Edits to a nanobody against a bacterial GNAT-family acetyltransferase

The site on this bacterial GNAT-family acetyltransferase is a largely helical surface where nonpolar side chains lie among charged and polar ones. A binder must cover the former without stripping water from the latter and leaving them unpaired. All structures and binding effects here were computed, not measured, and may be mistaken.

Target sequence: MTAPTLHEIPGEQAPMALLLEADPSIVLIARYLQDGHCVVARLDDAVVGVYVIKALNADTWELMNIAVAPEHQGQGIGALLLHHAIDQARQLGAKRLELGTGSFGHQLTFYQRAGFRVVAVEPDYFLQHYPEPLFENGLQHRDRLRLALEL

Starting nanobody sequence: QVQLVESGGGSVQAGGSLRLSCAASGRTSDIELMAWFRQAPGKERENVAVIFWSDGRAYYAESVKGRFTISRDNAKNTVYLQMNSLKPEDTAVYYCAAIKYEYDSGYDSGDLDYWGQGTQVTVSS

Backbone model:
């Protein structure tokens, strides 16, 4: 058995350590867990991936977090989670699924392969919304891109 | 204005327990959440627990999950942090913090608006 199984769980049971891999703020994570749908991927009862989606309004939902455990990356689990999140948003009535991501890194290709397109730039988002500077590969994250998928 | 006053810090042996309190005063009617942070010497300040004022739902850092419990008493405008099975790694200055609800903003922020003075917790081996 190499395919993980996906399960919606209560927000209080969310794998905080894994969510922090994608979003390093417990306060921000707690806020969207309050009214979001949290889904985990499990292999042999171990949680290996997670996503959270929530409604922004009647028609538009947002993918707030998606993460795969470091030791399980590169095995297609991220794509499984993303496709499940798209299907879940559709089933919950969304007409549009949005997300924000950093302006560099592999994430842009990942989302665009699933049909997401860049629709806006949010200058200095990471400076304004996180108490500490965020770095990836020695480069400071500053701008956030908004991506969207019509459902 | 909201004022936050911590109490309950001190020294304990590893394996022991402490209970921190944070009393909120002033204009507290629209507090959205309260949180405990800690800062160990030479380390960045980290969030250890968050509690939502309206429904009492709580969220924890993995390093304290199962050992620490955040709780609230709305009648006393007070938040508690029950710290059990303490380890030397828990040694830090602990801060209470709060954010007020920003109605209709949809705004996500990791920044807390109000902070207490901090209380020292020391766990000896």
């Amino acid at each position: 058995m190499t395919a993980p199984t996906l399960h919606e769980i209560p927000g209080e049971q969310a794998p905080m350590a894994l969510l922090l891999e994608a979003d390093p703020s417990i306060v921000l994570i707690a806020r969207y867990l309050q009214d979001g749908h949290c889904v985990v991927a499990r292999l042999d009862d171990a949680v290996v991936g997670v996503y959270v989606i929530k409604a922004l309004n009647a028609d538009t939902w947002e993918l707030m977090n998606i993460a795969v455990a470091p030791e399980h990356q590169g095995q297609g689990i991220g794509a499984l989670l993303l496709h499940h999140a798209i299907d879940q948003a559709r089933q919950l009535g969304a007409k549009r699924l949005e997300l924000g991501t950093g302006s560099f890194g592999h994430q842009l290709t990942f989302y665009q392969r699933a049909g997401f397109r860049v629709v806006a730039v949010e200058p200095d988002y990471f400076l304004q919304h996180y108490p500490e500077p965020l770095f990836e590969n020695g480069l400071q994250h500053r701008d956030r891109l908004r991506l969207a998928l019509e459902l | 204005q909201v004022q936050l006053v911590e109490s309950g810090g001190g020294s304990v042996q590893a394996g022991g327990s402490l209970r921190l309190s944070c009393a909120a005063s002033g204009r507290t009617s629209d507090i959205e959440l309260m949180a405990w942070f800690r800062q160990a010497p030479g380390k960045e300040r980290e969030n250890v627990a968050v509690i939502f004022w309206s429904d009492g739902r709580a969220y924890y850092a993995e390093s304290v999950k199962g050992r620490f419990t955040i709780s609230r008493d709305n009648a006393k405008n007070t938040v508690y942090l029950q710290m059990n099975s303490l380890k030397p790694e828990d040694t830090a200055v602990y801060y209470c913090a709060a954010i007020k609800y920003e109605y209709d903003s949809g705004y996500d922020s990791g920044d807390l608006d109000y902070w207490g003075q901090g209380t020292q917790v020391t766990v000896s081996s």

Numbering is sequential along each chain, not an antibody scheme. All edits were in the binder, and each design was built on the baseline, the best design up to that point. Initially, binder CDR2 lay against the target helix bearing A30, R31 and Q34, while CDR3 reached target H129.

The first design combined L33R in CDR1 with Y59V in CDR2. Binder L33 had grazed target V27 and R31, while Y59 had rested on target M16, A30 and L33 and hydrogen-bonded to Q34. Predicted affinity was far lower than the baseline's. No reliable pose emerged. Valine lacks tyrosine's reach and hydroxyl, and arginine may have been repelled by target R31.

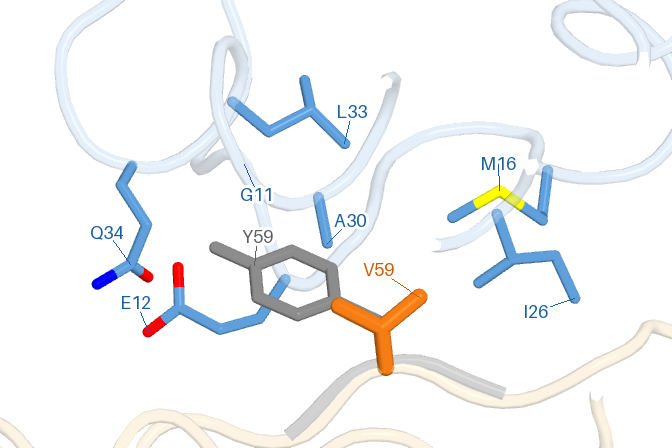
Y59V on the earlier pose near target M16, A30, L33 and Q34, with the old side chain gray, the new one orange and target residues blue. These views use one predicted model apiece and draw its polar contacts as dashes; the text follows the consensus of the predictions, so the two can differ.

G110K and L112F altered CDR3, where G110 had shared a backbone hydrogen bond with target H129 and L112 had brushed target V27. This binder was predicted to underperform the baseline. F112 leaned on V27, but K110 only skimmed target H129 and Y130. Either larger side chain may have disturbed the loop, though the contacts did not settle the cause.

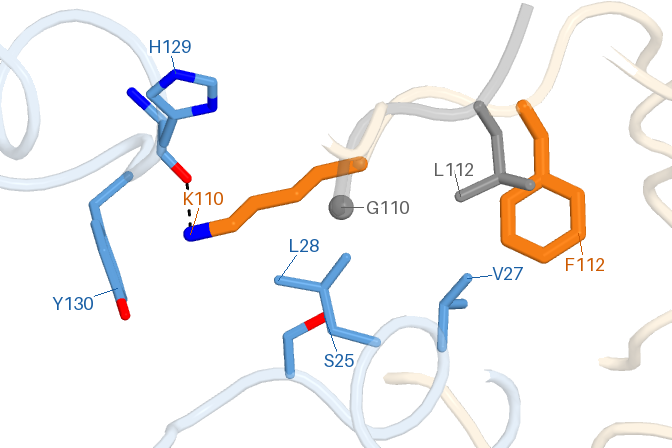
G110K and L112F with target V27, H129 and Y130.

F52D and R57S both lay in CDR2. F52 had covered target A30, R31 and Q34, while R57 had formed a salt bridge with target E12 and hydrogen bonds with Q34. Predicted affinity went sharply down. The complex could not be modelled with confidence. Aspartate is probably a poor substitute for a ring lying across a helix, although both edits removed contact surface.

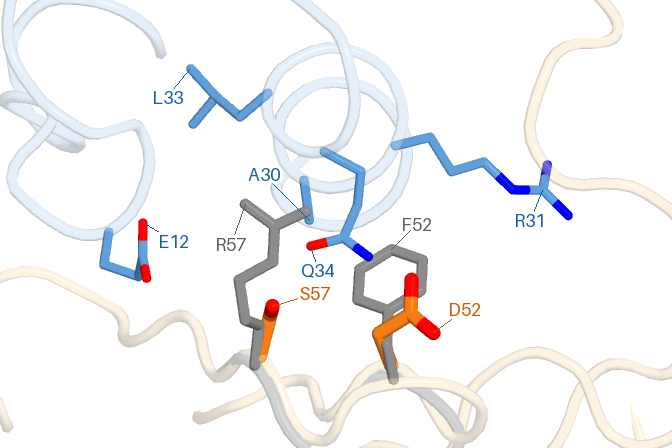
F52D and R57S on the earlier pose, with target E12, A30, R31 and Q34.

D108Y and L112M changed CDR3 residues with only glancing contacts, D108 to target L28, R31 and H129, and L112 to V27. Predicted affinity was higher, and this design became the baseline. Y108 lay against target R31 and K54, and M112 against V27. Binder L33 and I99 also closed on R31, while G110 lost its bond to H129. Better cover of V27 and the long basic side chains plausibly outweighed that loss.

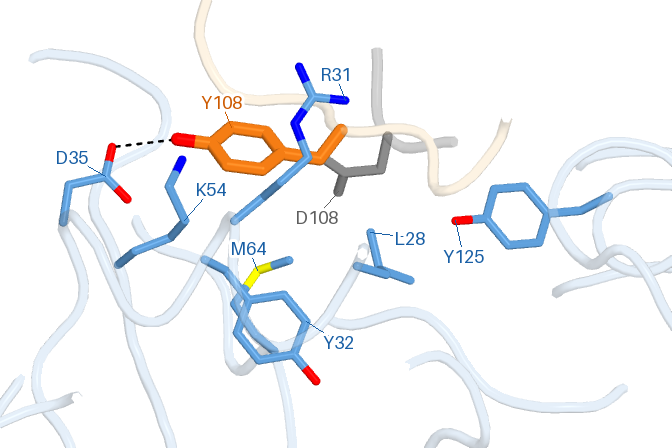
D108Y with target L28, R31 and K54.

V50F and S109D came next. In CDR2, V50 had sat against target V27, and in CDR3 the S109 backbone had hydrogen-bonded to target R31. The resulting binder fell far short of the baseline in the predictions. Its placement was uncertain. Phenylalanine may have been too bulky beside V27, but the added charge could also have contributed.

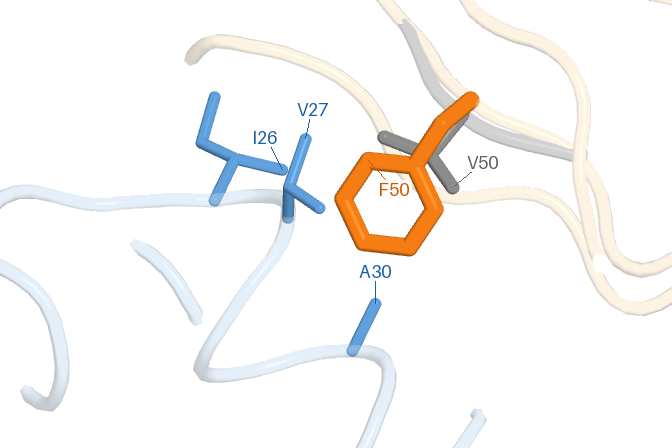
V50F on the earlier pose, with target I26, V27 and A30.

Y59N and Y108W replaced two interface tyrosines. Y59 now touched target E12 as well as its original partners, and Y108 lay on target R31 and K54. Computed affinity dropped steeply. No dependable pose was found. Asparagine can hydrogen-bond but probably could not cover target M16, A30 and L33; the effect of the tryptophan was not separable.

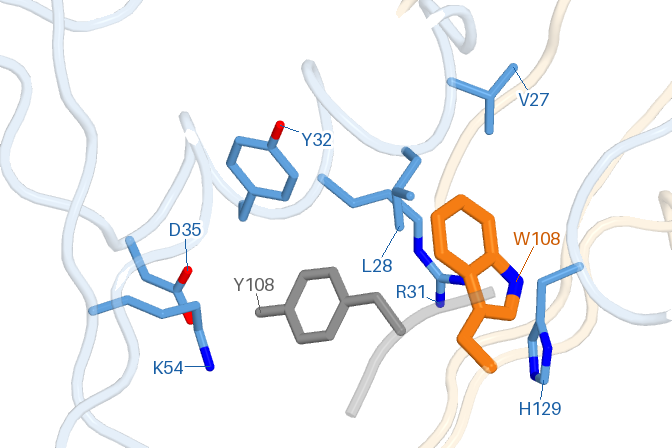
Y108W on the earlier pose, with target R31 and K54.

Y59W and Y108E revisited the same tyrosines, one bonded to target Q34 and the other resting on target R31 and K54. Predicted affinity was much lower. W59 still covered the nonpolar patch, but hydrogen-bonded to the backbone of target G11 instead of Q34. E108 made a backbone hydrogen bond to target H129, and binder L33 lost its hold on R31. A ring at 59 thus seemed insufficient when the Q34 bond and the cover of R31 were gone.

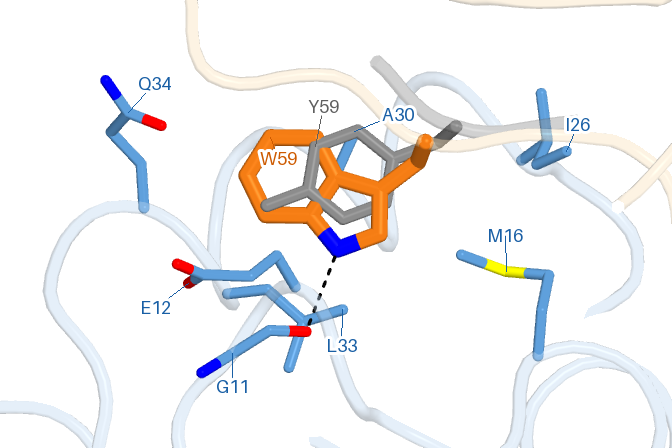
Y59W with target G11, M16, A30, L33 and Q34.

Y59Q was paired with G106Y, replacing the tyrosine on the target M16 patch and a CDR3 glycine that just reached target L56. This binder was expected to bind far more weakly than the baseline. It had no well-defined pose. Glutamine offered no flat face for the patch, and losing glycine may have strained the loop.

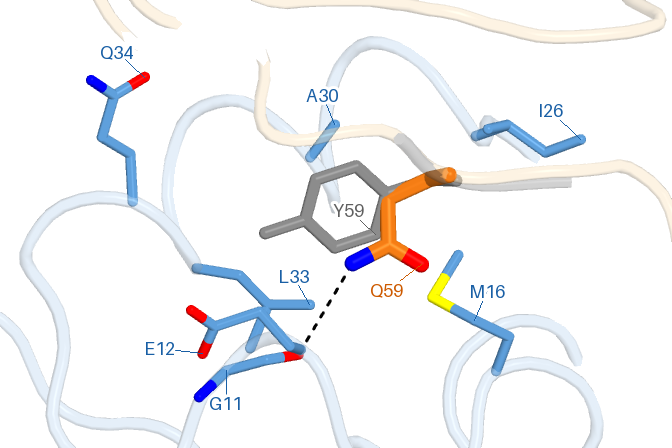
Y59Q with target M16, A30, L33 and Q34.

F52D and Y108H changed the two rings that met target R31, with F52 also covering target A30 and Q34 and Y108 reaching K54. Predicted affinity went far down. The binder could not be placed reliably. This second loss with F52D suggested that a possible charge pair with R31 could not replace the ring, although the edit was never tested alone.

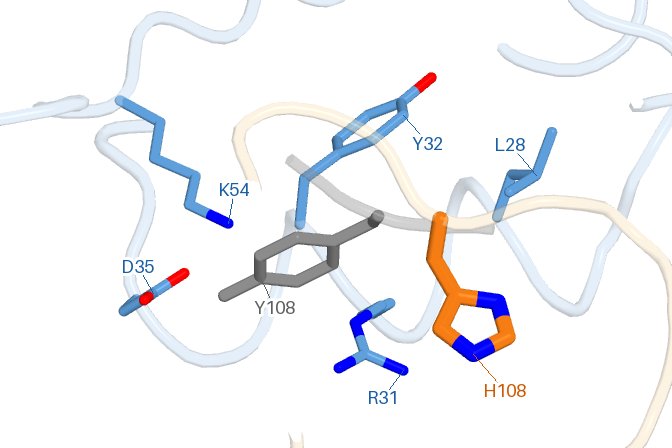
Y108H with target R31 and K54.

R57S and S109P replaced the arginine that bridged to target E12 and bonded to Q34, and the serine whose backbone bonded to target R31. Predicted affinity was higher, and both edits were carried forward. The pose shifted. S57 touched E12 and hydrogen-bonded to Q34, the backbone of binder A58 bonded to E12, and P109 settled against target L28 and H129. Y108 left target R31 and K54. Serine may have let CDR2 approach more closely while proline stiffened CDR3. The gain also pointed to F52D as the likelier cause of the earlier loss with R57S.

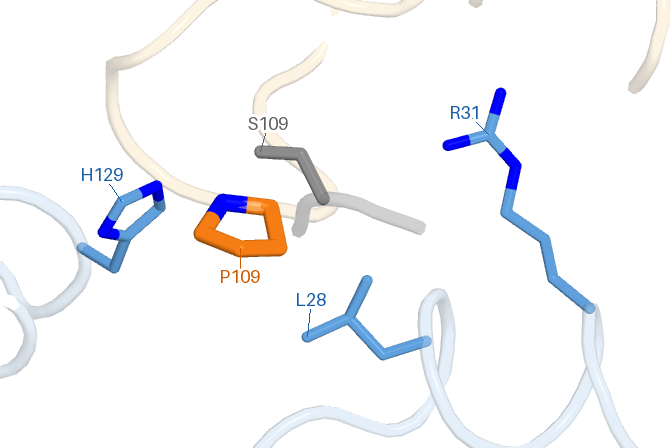
S109P with target L28, R31 and H129.

Y59R and P109V followed. In the shifted pose, Y59 spanned target G11, E12, M16, A30 and L33 and still bonded to Q34, while P109 met target L28 and H129. The variant was predicted to trail the baseline by a wide margin. Its pose was unresolved. A charge probably suited the mostly nonpolar patch poorly, and valine lacked proline's backbone restraint.

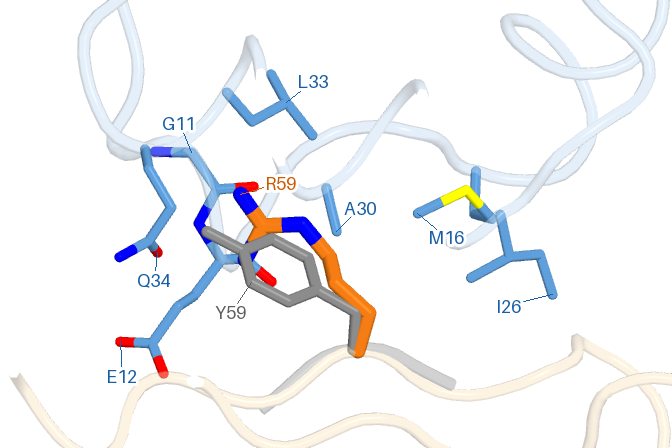
Y59R on the earlier pose, with target E12, M16, A30, L33 and Q34.

D55N in CDR2 and G110D in CDR3 affected marginal contacts, D55 with target Q34 and G110 with target V27 and L28. Predicted affinity went up, making this the baseline. N55 remained marginal, and D110 had no persistent target partner. Binder Y107 gained contact with L28, while S57 lost its bond to Q34 and P109 left target H129. These contacts did not explain the gain.

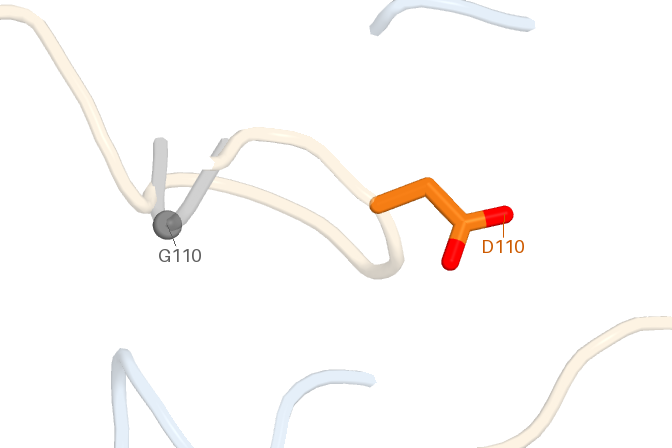
G110D, with the old binder laid onto the new pose and no target residue near enough to draw.

L33G and V50I changed binder residues at the edge of contact, L33 near target V27 and R31, and V50 near target I26, V27 and A30. Predicted affinity was far lower. No trustworthy pose resulted. Despite their light contacts, these residues may support the binding face: glycine could leave a cavity, and isoleucine, like phenylalanine earlier, could crowd it.

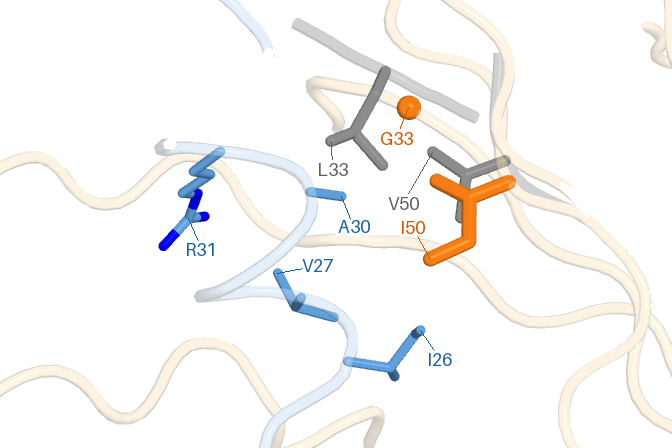
L33G and V50I with target I26, V27, A30 and R31.

Y59K and G106D introduced charges. Y59 had kept its nonpolar patch and its bond to target Q34, and G106 lay loosely beside target S25, V27, L28 and R31. This binder greatly underperformed the baseline in the predictions. Its position was again uncertain. Lysine probably could not reproduce tyrosine's fit, and position 106 may have had little room for any side chain.

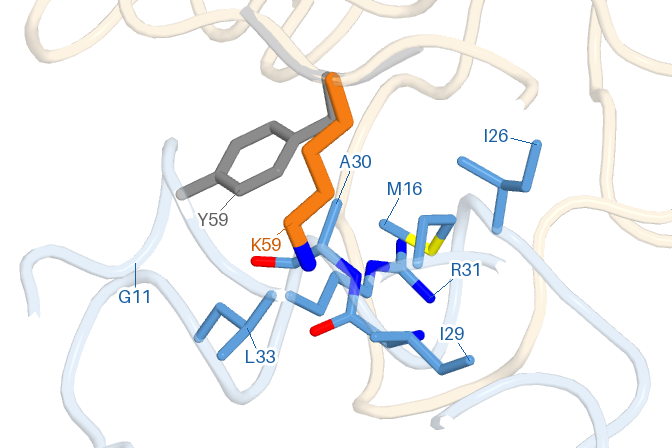
Y59K on the earlier pose, with target M16, A30 and L33.

S105D and Y108D both lay in CDR3. The S105 backbone had bonded to target R31, while Y108 now rested on target H129, Y130 and P131 and hydrogen-bonded to the H129 and Y130 backbones. Predicted affinity stayed about level, and the baseline was retained. D105 formed a salt bridge with R31, D108 only grazed P131, and binder Y107 moved from target L28 to Q128. The new charge pair may have offset the lost ring contacts.

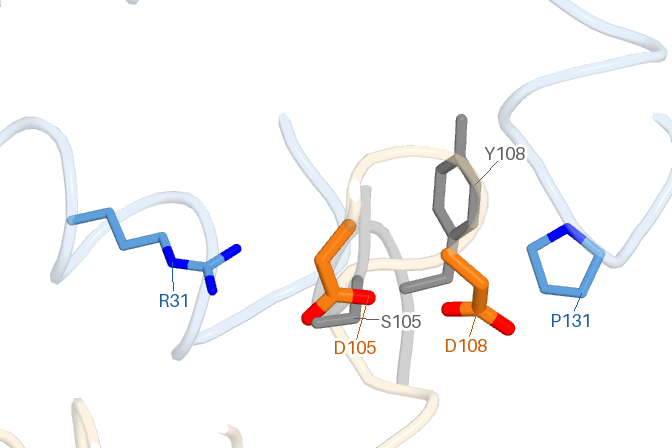
S105D and Y108D with target R31 and P131, the old binder laid onto the new pose.

S57R and Y59R placed two arginines in CDR2, where S57 had hydrogen-bonded to target E12 and Y59 had covered the adjacent patch and bonded to target Q34. Predicted affinity was much lower. No convincing pose was obtained. Arginine at 57 had been accommodated in earlier baselines, so losing Y59 was the likelier cause.

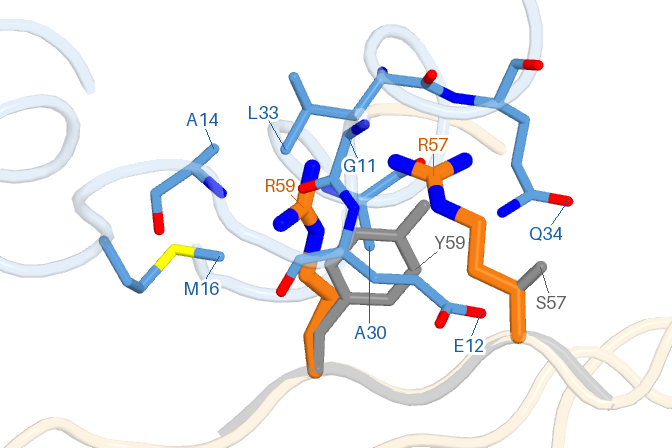
S57R and Y59R on the earlier pose, with target E12, M16 and Q34.

Y103T and Y107K replaced two CDR3 tyrosines. Y103 had no lasting target contact, and Y107 lay against target L28 and H129. This binder was predicted to outperform the baseline and replaced it. T103 remained clear of the target, K107 kept contact with H129, and binder V50 came to rest on target I26. A ring at 107 appeared dispensable, but the contacts gave no clear reason for the gain.

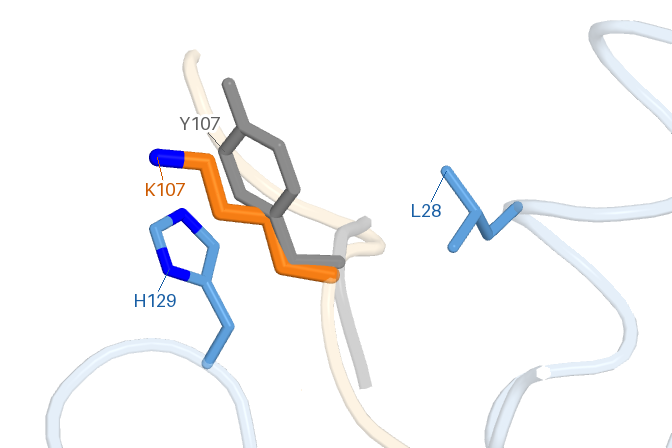
Y107K with target L28 and H129.

That design was the best overall, with a confidently modelled interface and predicted affinity far above the start. It carried D55N, R57S, Y103T, Y107K, D108Y, S109P, G110D and L112M.

Final nanobody sequence: QVQLVESGGGSVQAGGSLRLSCAASGRTSDIELMAWFRQAPGKERENVAVIFWSNGSAYYAESVKGRFTISRDNAKNTVYLQMNSLKPEDTAVYYCAAIKYETDSGKYPDDMDYWGQGTQVTVSS

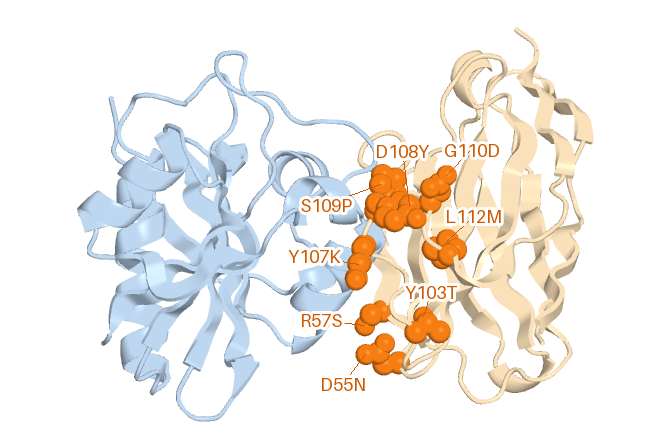
The final complex, with the target pale blue, the binder pale orange and side chains that differ from the start as orange spheres.

Because edits always came in pairs, preferences at single positions remain inferences. The predictions favored a CDR2 anchor of two rings: Y59, covering target M16, A30 and L33 while hydrogen-bonding to Q34, and F52, lying across target A30, R31 and Q34. Beside them, a small polar S57 and the A58 backbone satisfied target E12 without a salt bridge. Target I26 and V27 were best met by moderate nonpolar side chains, namely binder L33, V50 and M112, with framework N47 alongside. Target R31 was paired with binder E32 and the S105 backbone.

In CDR3, the favored arrangement had G106 bonding through its backbone to target S25, K107 against target H129, and Y108 and P109 against target P131. This loop accepted more change than the anchor, including new charges at 105, 107, 108 and 110 in some combinations. The predictions argued against replacing Y59, even with tryptophan, and against aspartate at 52. More tentatively, they disfavored enlarging V50, putting glycine or arginine at binder position 33, and giving G106 a side chain.